# Tuning a nanobody against a glyoxalase family protein

The target is a glyoxalase family protein from Carnobacterium. The site of interest lies toward its C-terminus, where strands and neighboring loops present phenylalanines and methionines alongside a tyrosine and some charged residues.

Target sequence: MTQPIKGIFVNLPVKDLERSRDFFTQLDFNFDPLFTDETGSCMIIGENIYVMLLIEDYFKGFTHQAIADTSSQNEVIVTLLATSKAQVIELCEKAAAAGAEDQPVENTEKFMYYRRFKDLDGHLWEIMCFNMKEMK

Starting nanobody (VHH): QVKLQESGGGLVQPGGSLRLSCASSVPISLFNIVGWYRQAPGKQRELVAGIIGADNTEYADSVKGRFTISRDDAKNTVFLQMNSLTTEDTAVYYCNAFRGSSGHYLDYWGQGTQVTVSS

Backbone model:
């Protein structure tokens, strides 16, 4: 039996920390004040699930490598599991209203629904949910 | 190879109880969703109860308050406790497990166990 991992921090570089905080606040995400300063902010996704928004110079200091150019390259997709289709739509509509670039997807299965967007720094997000009644 | 095996079905009188078990050949923690479905003669298969993640449960309206789904990760088993059974609960009950995301997923079904409620 594998010892379970207790949580996750995803570290994302951002060009403008206050702009990014404002963007995600419009999506109704909260930030942990204990882990927020001029170099970064800790966004609370769920119990023991966090995204650290880090200014680029600080992020580079950890890795000593160039930050990926999200305008022309894919880096990763961060997928969030929502509880309902209504939550997926609401979150993604708020993202679009806050300036996100909606990414077209084709929902072919009835038992799942998802949408994708790029945030203001080009990081790719996917919000999805399941409809257990349609699992066949 | 993943296998799901149901057990605990049988003949029971109205008002009685049964407990179904679904044994998995792999850890249940590998699945995003586990659940129980049933199919009565001449009807489509329908959701009975399911768990998304560790503890987010869903029940069909017809069984709410009477049935309880649970999982025991140490035993690699999903359970369905069925109380206050009626003849409308007569069906083949199937265990289902799902793993994956929008890009890639795997879906597993057991072979089913018969539950018959009659006097």
């Amino acid at each position: 039996m594998t010892q379970p991992i207790k949580g996750i921090f995803v570290n994302l570089p951002v060009k403008d920390l206050e702009r990014s905080r404002d963007f995600f606040t419009q999506l109704d995400f909260n930030f942990d004040p204990l882990f927020t300063d001029e170099t970064g902010s800790c966004m609370i996704i769920g119990e023991n699930i966090y995204v650290m928004l880090l200014i680029e110079d600080y992020f580079k200091g950890f890795t000593h490598q160039a930050i990926a150019d999200t305008s022309s390259q894919n880096e990763v997709i961060v997928t969030l599991l929502a509880t309902s289709k209504a939550q997926v739509i609401e979150l993604c509509e708020k993202a679009a209203a806050a300036g996100a670039e909606d990414q077209p997807v084709e929902n072919t299965e009835k038992f799942m629904y998802y949408r994708r967007f790029k945030d203001l720094d080009g990081h790719l997000w996917e919000i999805m949910c399941f409809n257990m009644k349609e699992m066949k | 190879q993943v296998k799901l095996q149901e057990s605990g079905g049988g003949l029971v009188q109205p008002g009685g109880s049964l407990r179904l078990s679904c044994a998995s050949s792999v850890p249940i923690s590998l699945f995003n969703i586990v659940g129980w479905y049933r199919q009565a003669p001449g009807k489509q298969r329908e959701l009975v109860a399911g768990i998304i993640g560790a503890d987010n449960t869903e029940y069909a309206d017809s069984v709410k308050g009477r049935f309880t789904i649970s999982r025991d990760d140490a035993k690699n088993t999903v359970f369905l406790q069925m109380n206050s059974l009626t003849t409308e609960d007569t069906a083949v009950y199937y265990c289902n497990a799902f793993r994956g995301s929008s890009g890639h997923y795997l879906d597993y079904w057991g072979q089913g166990t018969q539950v018959t409620v009659s006097s």

Residues are numbered sequentially along each chain, without an antibody numbering scheme. Every structure and outcome here comes from computational prediction, with no assay behind it.

In the starting model, the nanobody's I33 (CDR1) rests on target F130 and M132, and its I52 (CDR2) on M132. In CDR3, F98 lies against target F111, F130 and M135. Binder S102 meets target Y114 and hydrogen-bonds to E126, while binder Y105 meets F111 and M112 and hydrogen-bonds to E109. Framework residues Y37, L47 and W109 cover the target's tail, from M132 to K136.

Each variant is built on the best design so far, called the parent, and compared with it.

## L106K

Binder L106, in CDR3, has no stable contact with the target. Is predicted binding better after L106K, or not? Not better; it's about the same.

The lysine finds no partner either, which probably explains why adding a charge here matters so little. The starting design remains the parent.

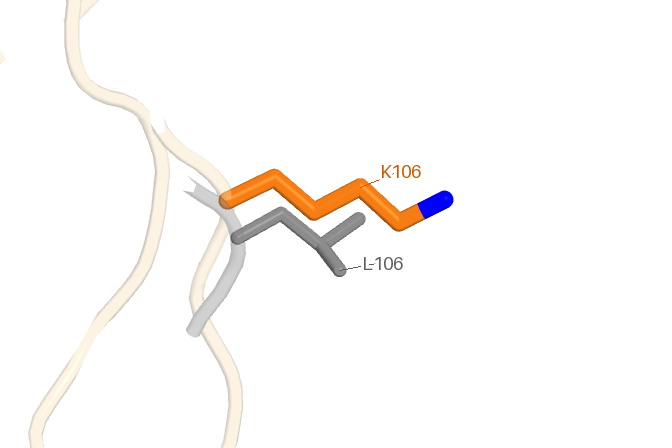
L106K, with the old side chain in gray and the new one in orange; target residues, blue in these close-ups, are too distant to be drawn here. These views use one predicted model apiece and draw its polar contacts as dashes; the text follows the consensus of the predictions, so the two can differ.

## I33L/G50E

Binder I33 sits on target F130 and M132, while G50 in CDR2 only grazes M132. Should I33L/G50E be avoided? Yes, predicted binding drops, and the parent stays.

The variant has no reliable pose from which to read contacts. Leucine may fit less well than the β-branched isoleucine, or glutamate may crowd a charge against the methionine.

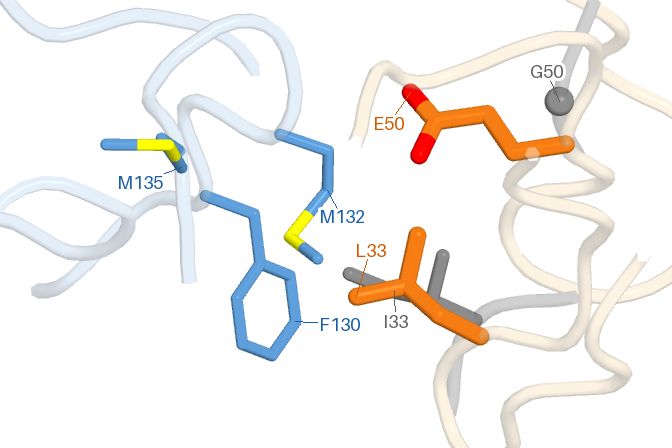
I33L/G50E beside target F130, M132 and M135.

## F98L

The ring of binder F98 lies among target F111, F130 and M135. Does F98L improve modelled binding, or is it a liability? Neither; it's neutral, and it is not kept.

Leucine reaches the same partners, and binder N32 settles against target F130. An aromatic ring seems to be optional here.

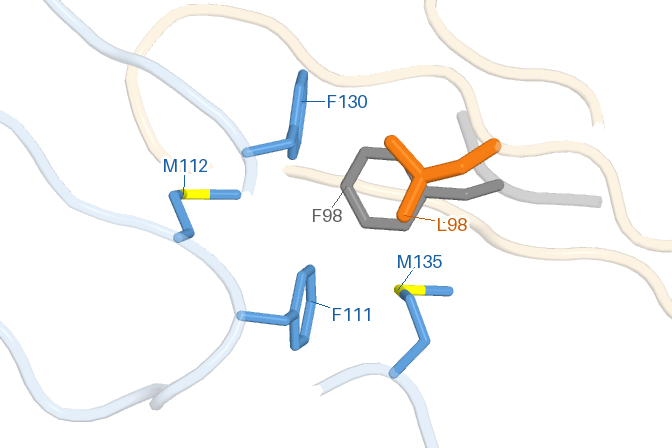
F98L with target F111, M112, F130 and M135.

## E58G/D107E

Binder E58, in CDR2, brushes target M132 and K133, and D107 in CDR3 has no consistent partner. Is binding predicted to be better after E58G/D107E? No, it's worse, so both are discarded.

The nanobody can no longer be placed with confidence. Glycine could loosen the end of CDR2, or the longer acid could approach nonpolar target surface, but neither idea has contacts to support it.

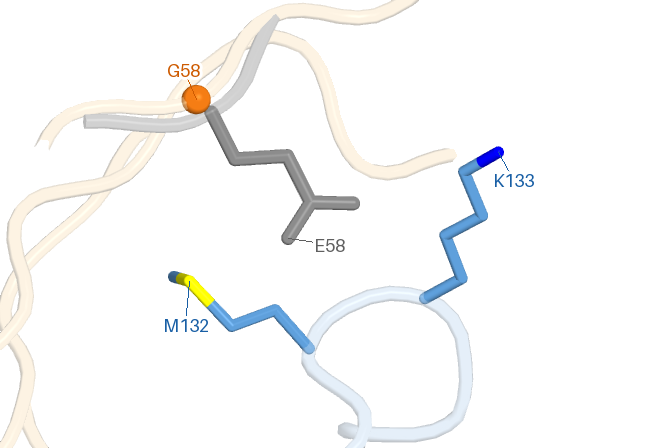
E58G near target M132 and K133, with the variant laid onto the parent's pose.

## E58W

This variant puts a large ring where binder E58 skims target M132 and K133. Should E58W be avoided? Not necessarily; it's predicted to be neutral, and the parent is unchanged.

Tryptophan lies against both residues. Binder N32, Y37 and L47 also pick up target F130, K136 and M135, respectively. In exchange, Y37 loses its hydrogen bond to the target's M132 backbone, L47 leaves K133, and binder Y105 leaves M112. The gains and losses plausibly cancel.

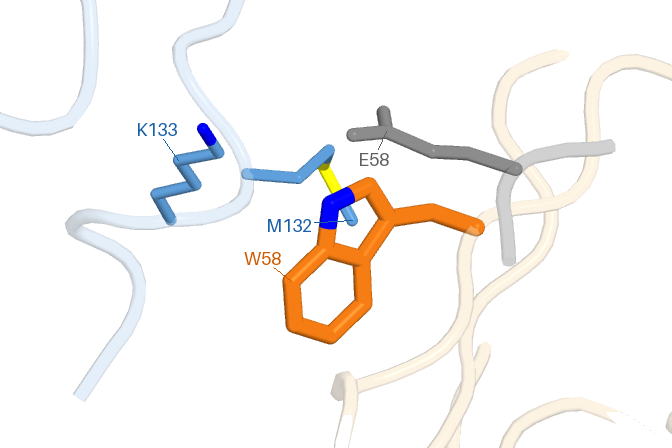
E58W next to target M132 and K133.

## I33L/E58W

Binder I33 contacts target F130 and M132, and binder E58 sits at the fringe of M132 and K133. Does I33L/E58W improve binding, or is it a liability? It's a predicted liability and is dropped.

No dependable pose emerges. Since E58W alone is neutral, the loss points to I33L, at least in this pairing. Leucine and isoleucine are the same size, so the position of the branch may be what matters.

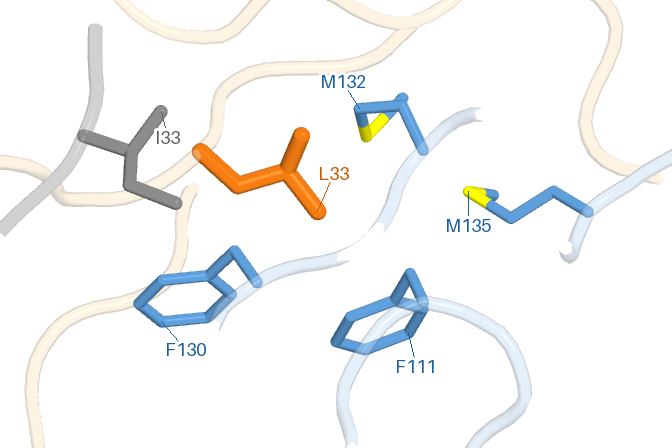
I33L with target F111, F130, M132 and M135.

## F98S

A small polar serine replaces binder F98, which touches target F111, F130 and M135. Is computed binding better after F98S, or not? Not better; it's roughly unchanged, and F98 stays.

Serine only just reaches M135. Binder Y105 gains target F130 while giving up its hydrogen bond to E109, and binder N56 meets target T83. These adjustments may make up for the missing ring.

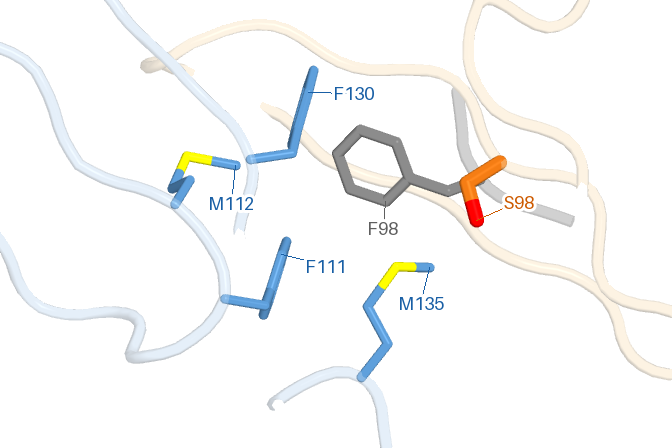
F98S among target F111, M112, F130 and M135.

## N56I

Binder N56, in CDR2, makes glancing contact with T83 in a target loop. Should N56I be avoided? Not necessarily; the prediction is neutral, though the mutation is not carried forward.

Isoleucine's contact with T83 is just as marginal, so its extra nonpolar surface probably goes unused.

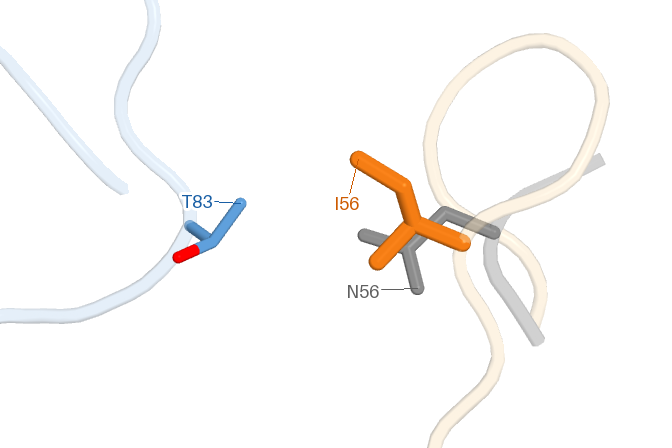
N56I beside target T83.

## E58Y

Tyrosine takes the place of binder E58, at the edge of target M132 and K133. Does E58Y improve predicted binding, or is it a liability? It's a liability, and the parent stands.

The pose becomes uncertain, leaving no contacts to explain the loss. Bulk or loss of charge alone is an unlikely reason, since the larger, uncharged tryptophan is tolerated.

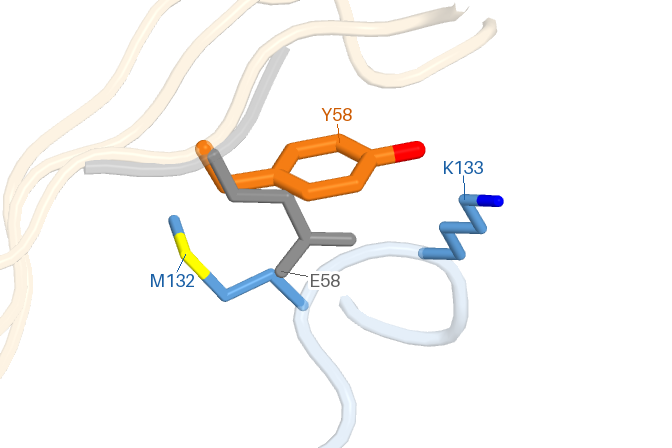
E58Y by target M132 and K133, with the variant overlaid on the parent's pose.

## S101A/D107I

In CDR3, S101 lightly touches target M112 and M128, while D107 has no regular contact. Is predicted binding better after S101A/D107I, or not? Better, yes. This variant becomes the parent.

Binder I107 now rests on target F111 and M135, and framework W109 also reaches M135. A101 remains as peripheral as the serine. Trading an acid for a hydrophobic side chain beside phenylalanine and methionine is the likelier source of the gain, but neither mutation is tested alone.

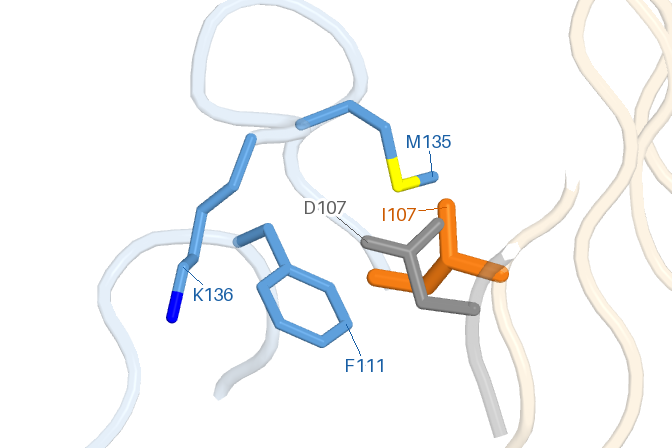
D107I with target F111, M135 and K136.

## F98V/S102Q

In this parent, binder F98 touches target F111, M112, F130 and M135. Binder S102 lies on target Y114 and hydrogen-bonds to E126. Should F98V/S102Q be avoided? Not necessarily; it's neutral in the model, and the parent is retained.

Valine holds only F130 and M135. Glutamine contacts M112 and Y114 but lacks the hydrogen bond. Meanwhile, binder N32 reaches target L81 and binder N56 reaches T83, perhaps offsetting the losses.

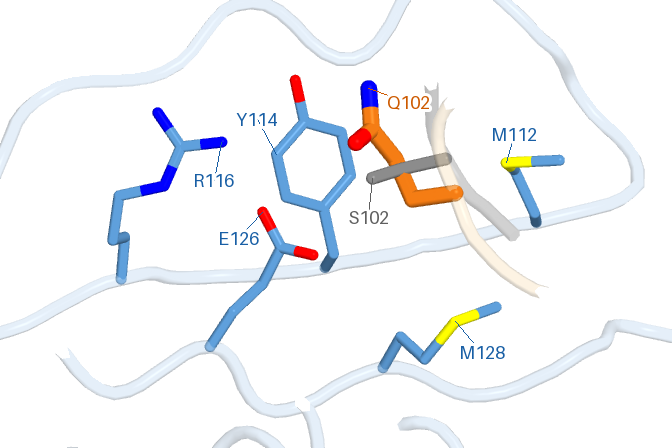
S102Q with target M112, Y114, R116, E126 and M128.

## N32I

Binder N32, in CDR1, just skims target F130. Does N32I improve binding, or is it a liability? It improves predicted binding and joins the parent.

Isoleucine sits against F130, and binder I52 now contacts that ring too. As a single mutation, N32I earns the credit. A branched hydrocarbon likely covers a phenylalanine better than an amide, which prefers water or a hydrogen-bond partner.

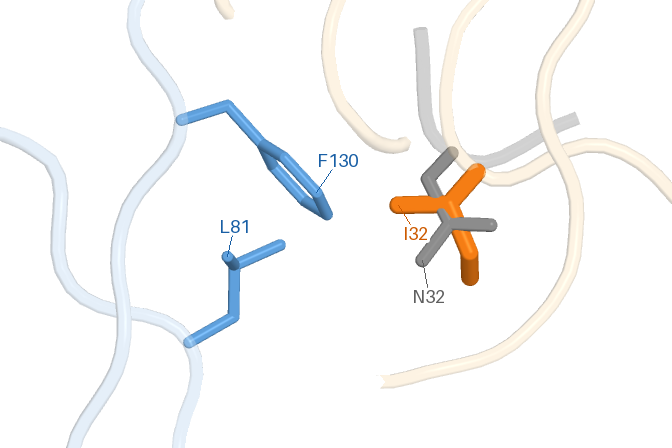
N32I beside target L81 and F130.

## N56L

Binder N56 still has only a faint contact with target T83. Is modelled binding better after N56L, or not? Not better; it's essentially unchanged, so N56 stays.

Leucine does settle onto T83, but a contact with this small, partly polar residue appears to be worth little. That agrees with the neutral result for isoleucine.

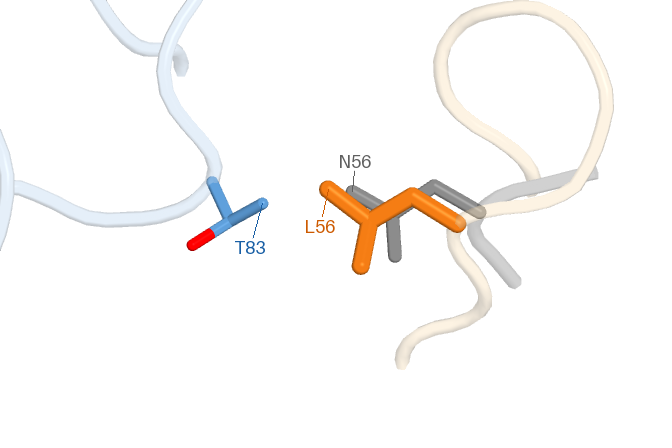
N56L next to target T83.

## A101L/I107F

Binder A101 grazes target M128, and binder I107 lies on F111 and M135. Should A101L/I107F, which enlarges both, be avoided? Yes, computed binding drops, and neither is kept.

Leucine engages M128 and phenylalanine retains F111 and M135, but binder W109 loses its contact with M135. The added bulk may hold the framework away from the target's tail, although either mutation could be responsible.

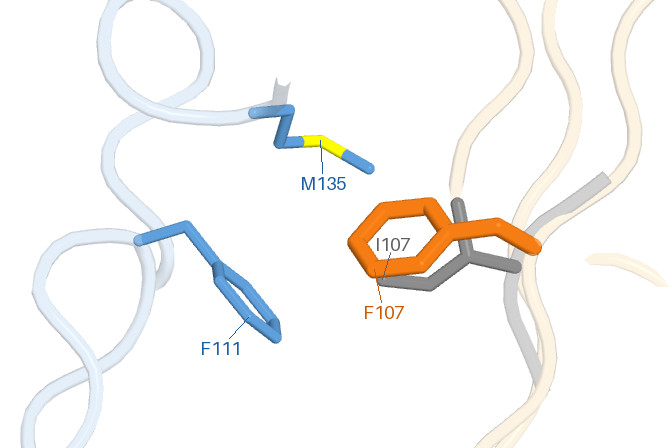
I107F with target F111 and M135.

## H104K

Binder H104, in CDR3, makes no persistent contact with the target. Does H104K improve binding, or is it a liability? It's predicted to improve binding, and the variant becomes the parent.

Lysine has no stable partner either, so the contacts don't explain the gain. Longer-range attraction to this acidic target is one possibility, and a shift in the loop's preferred shape is another.

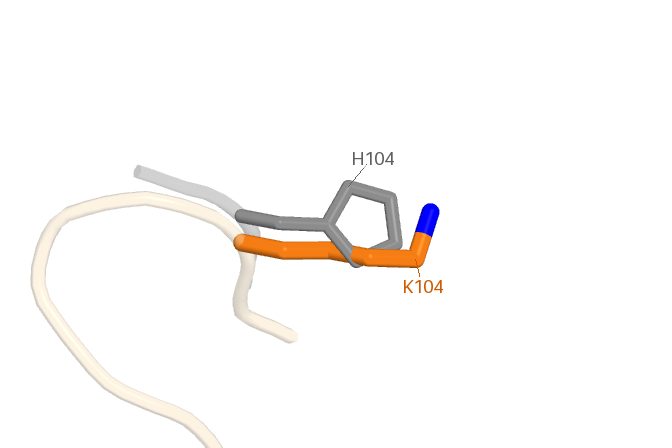
H104K, with no target residue near enough to draw.

## I52L/G53A

In CDR2, I52 rests on target F130 and M132, while G53 has no lasting contact. Is predicted binding better after I52L/G53A, or not? Better, yes, and both mutations are carried forward.

Leucine keeps F130 and exchanges M132 for target L81, while binder E58 closes in on M132. This may spread the nonpolar coverage more widely. A53 stays off the target but could stiffen the loop, and the two effects can't be separated.

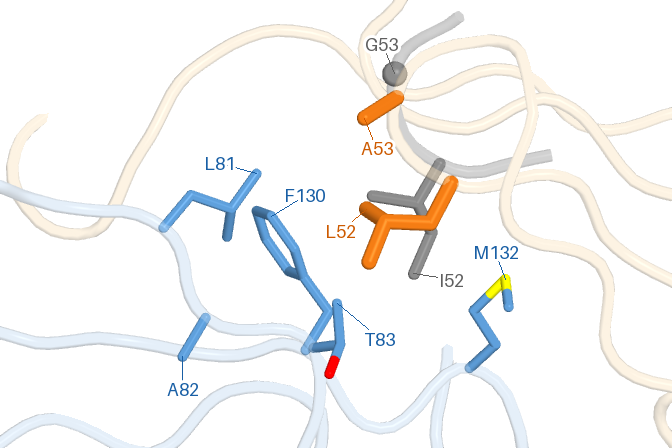
I52L/G53A with target L81, A82, T83, F130 and M132.

## L52I/F98K

Binder L52 covers target L81 and F130, and binder F98 contacts F111, M112, F130 and M135. Should L52I/F98K be avoided? Yes, predicted binding drops sharply, so the parent stays.

Isoleucine returns to F130 and M132, and lysine keeps only F111 and M135. Binder W109 loses both target M135 and a hydrogen bond to the K136 backbone. Earlier parents tolerate leucine, serine and valine at 98, which suggests that the trouble is a charge buried among nonpolar residues. Undoing I52L may add to the cost.

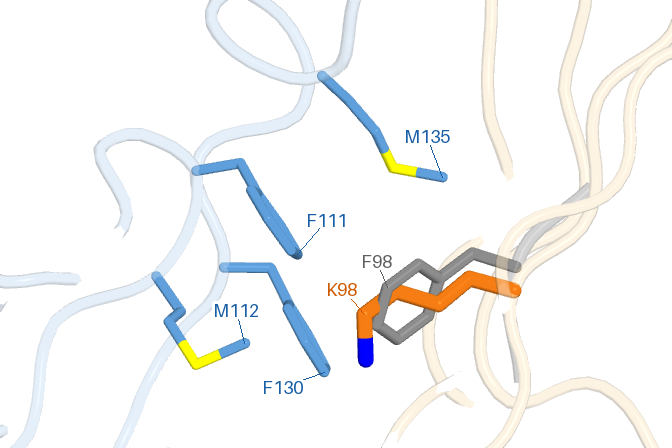
F98K among target F111, M112, F130 and M135.

## I32R/I33K

In CDR1, I32 lies against target L81 and F130, and I33 against F130, M132 and M135. Does I32R/I33K improve modelled binding, or is it a liability? It's a severe liability, and the pair is discarded.

The model finds no convincing placement for this variant. Two long, charged side chains would have to shed water to sit on this hydrophobic patch, a likely cause of the loss, though their individual shares are unknown.

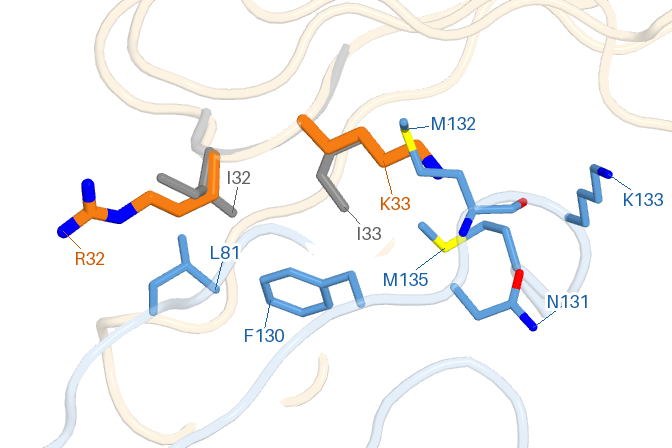
I32R/I33K laid onto the parent's pose, near target L81, F130, M132 and M135.

## The resulting design

The best design carries N32I/I52L/G53A/S101A/H104K/D107I. It is predicted to bind far better than the starting nanobody, and its interface is modelled with confidence.

Final sequence: QVKLQESGGGLVQPGGSLRLSCASSVPISLFIIVGWYRQAPGKQRELVAGILAADNTEYADSVKGRFTISRDDAKNTVFLQMNSLTTEDTAVYYCNAFRGASGKYLIYWGQGTQVTVSS

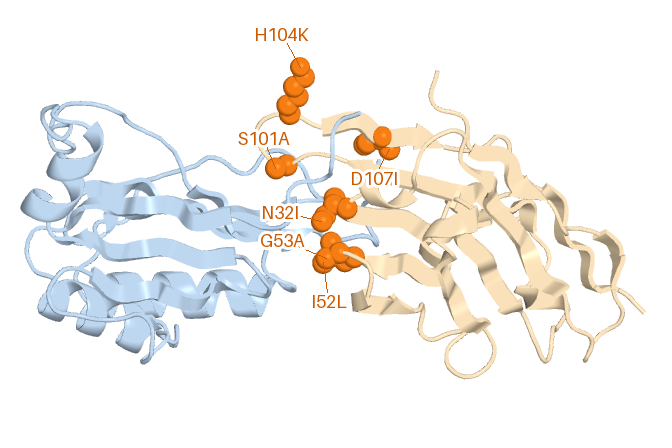
The whole final complex, with the target in pale blue, the nanobody in pale orange and the side chains that differ from the start as orange spheres.

## What this target wants from a binder

The predictions favor medium-sized aliphatic side chains over the target's hydrophobic patch. Binder I32 and L52 cover target L81 and F130, binder I33 covers F130, M132 and M135, and binder I107 covers F111, M135 and K136. The evidence is cleanest for I32, since L52 and I107 each arrive with an alanine, at 53 and 101. Lysine is also favored at binder position 104, without a steady contact.

Around that patch, the best model keeps hydrogen bonds from binder S102 and Y105 to target E126 and E109, although variants lacking one or the other can break even. The framework holds the target's tail: Y37 and W109 bond to the backbone of M132 and K136, respectively, and L47 lies on M132 and K133. Binder position 98 touches much of the patch yet accepts smaller uncharged residues, while hydrophobic replacements at 56 bring no predicted gain.

The predictions disfavor combinations that put charge at binder positions 32, 33, 50 or 98, swap I33 for leucine, or enlarge 101 and 107 together. E58Y and E58G/D107E also fare poorly. Overall, they favor well-fitted nonpolar side chains facing the target's phenylalanines and methionines, with charges kept to the margins.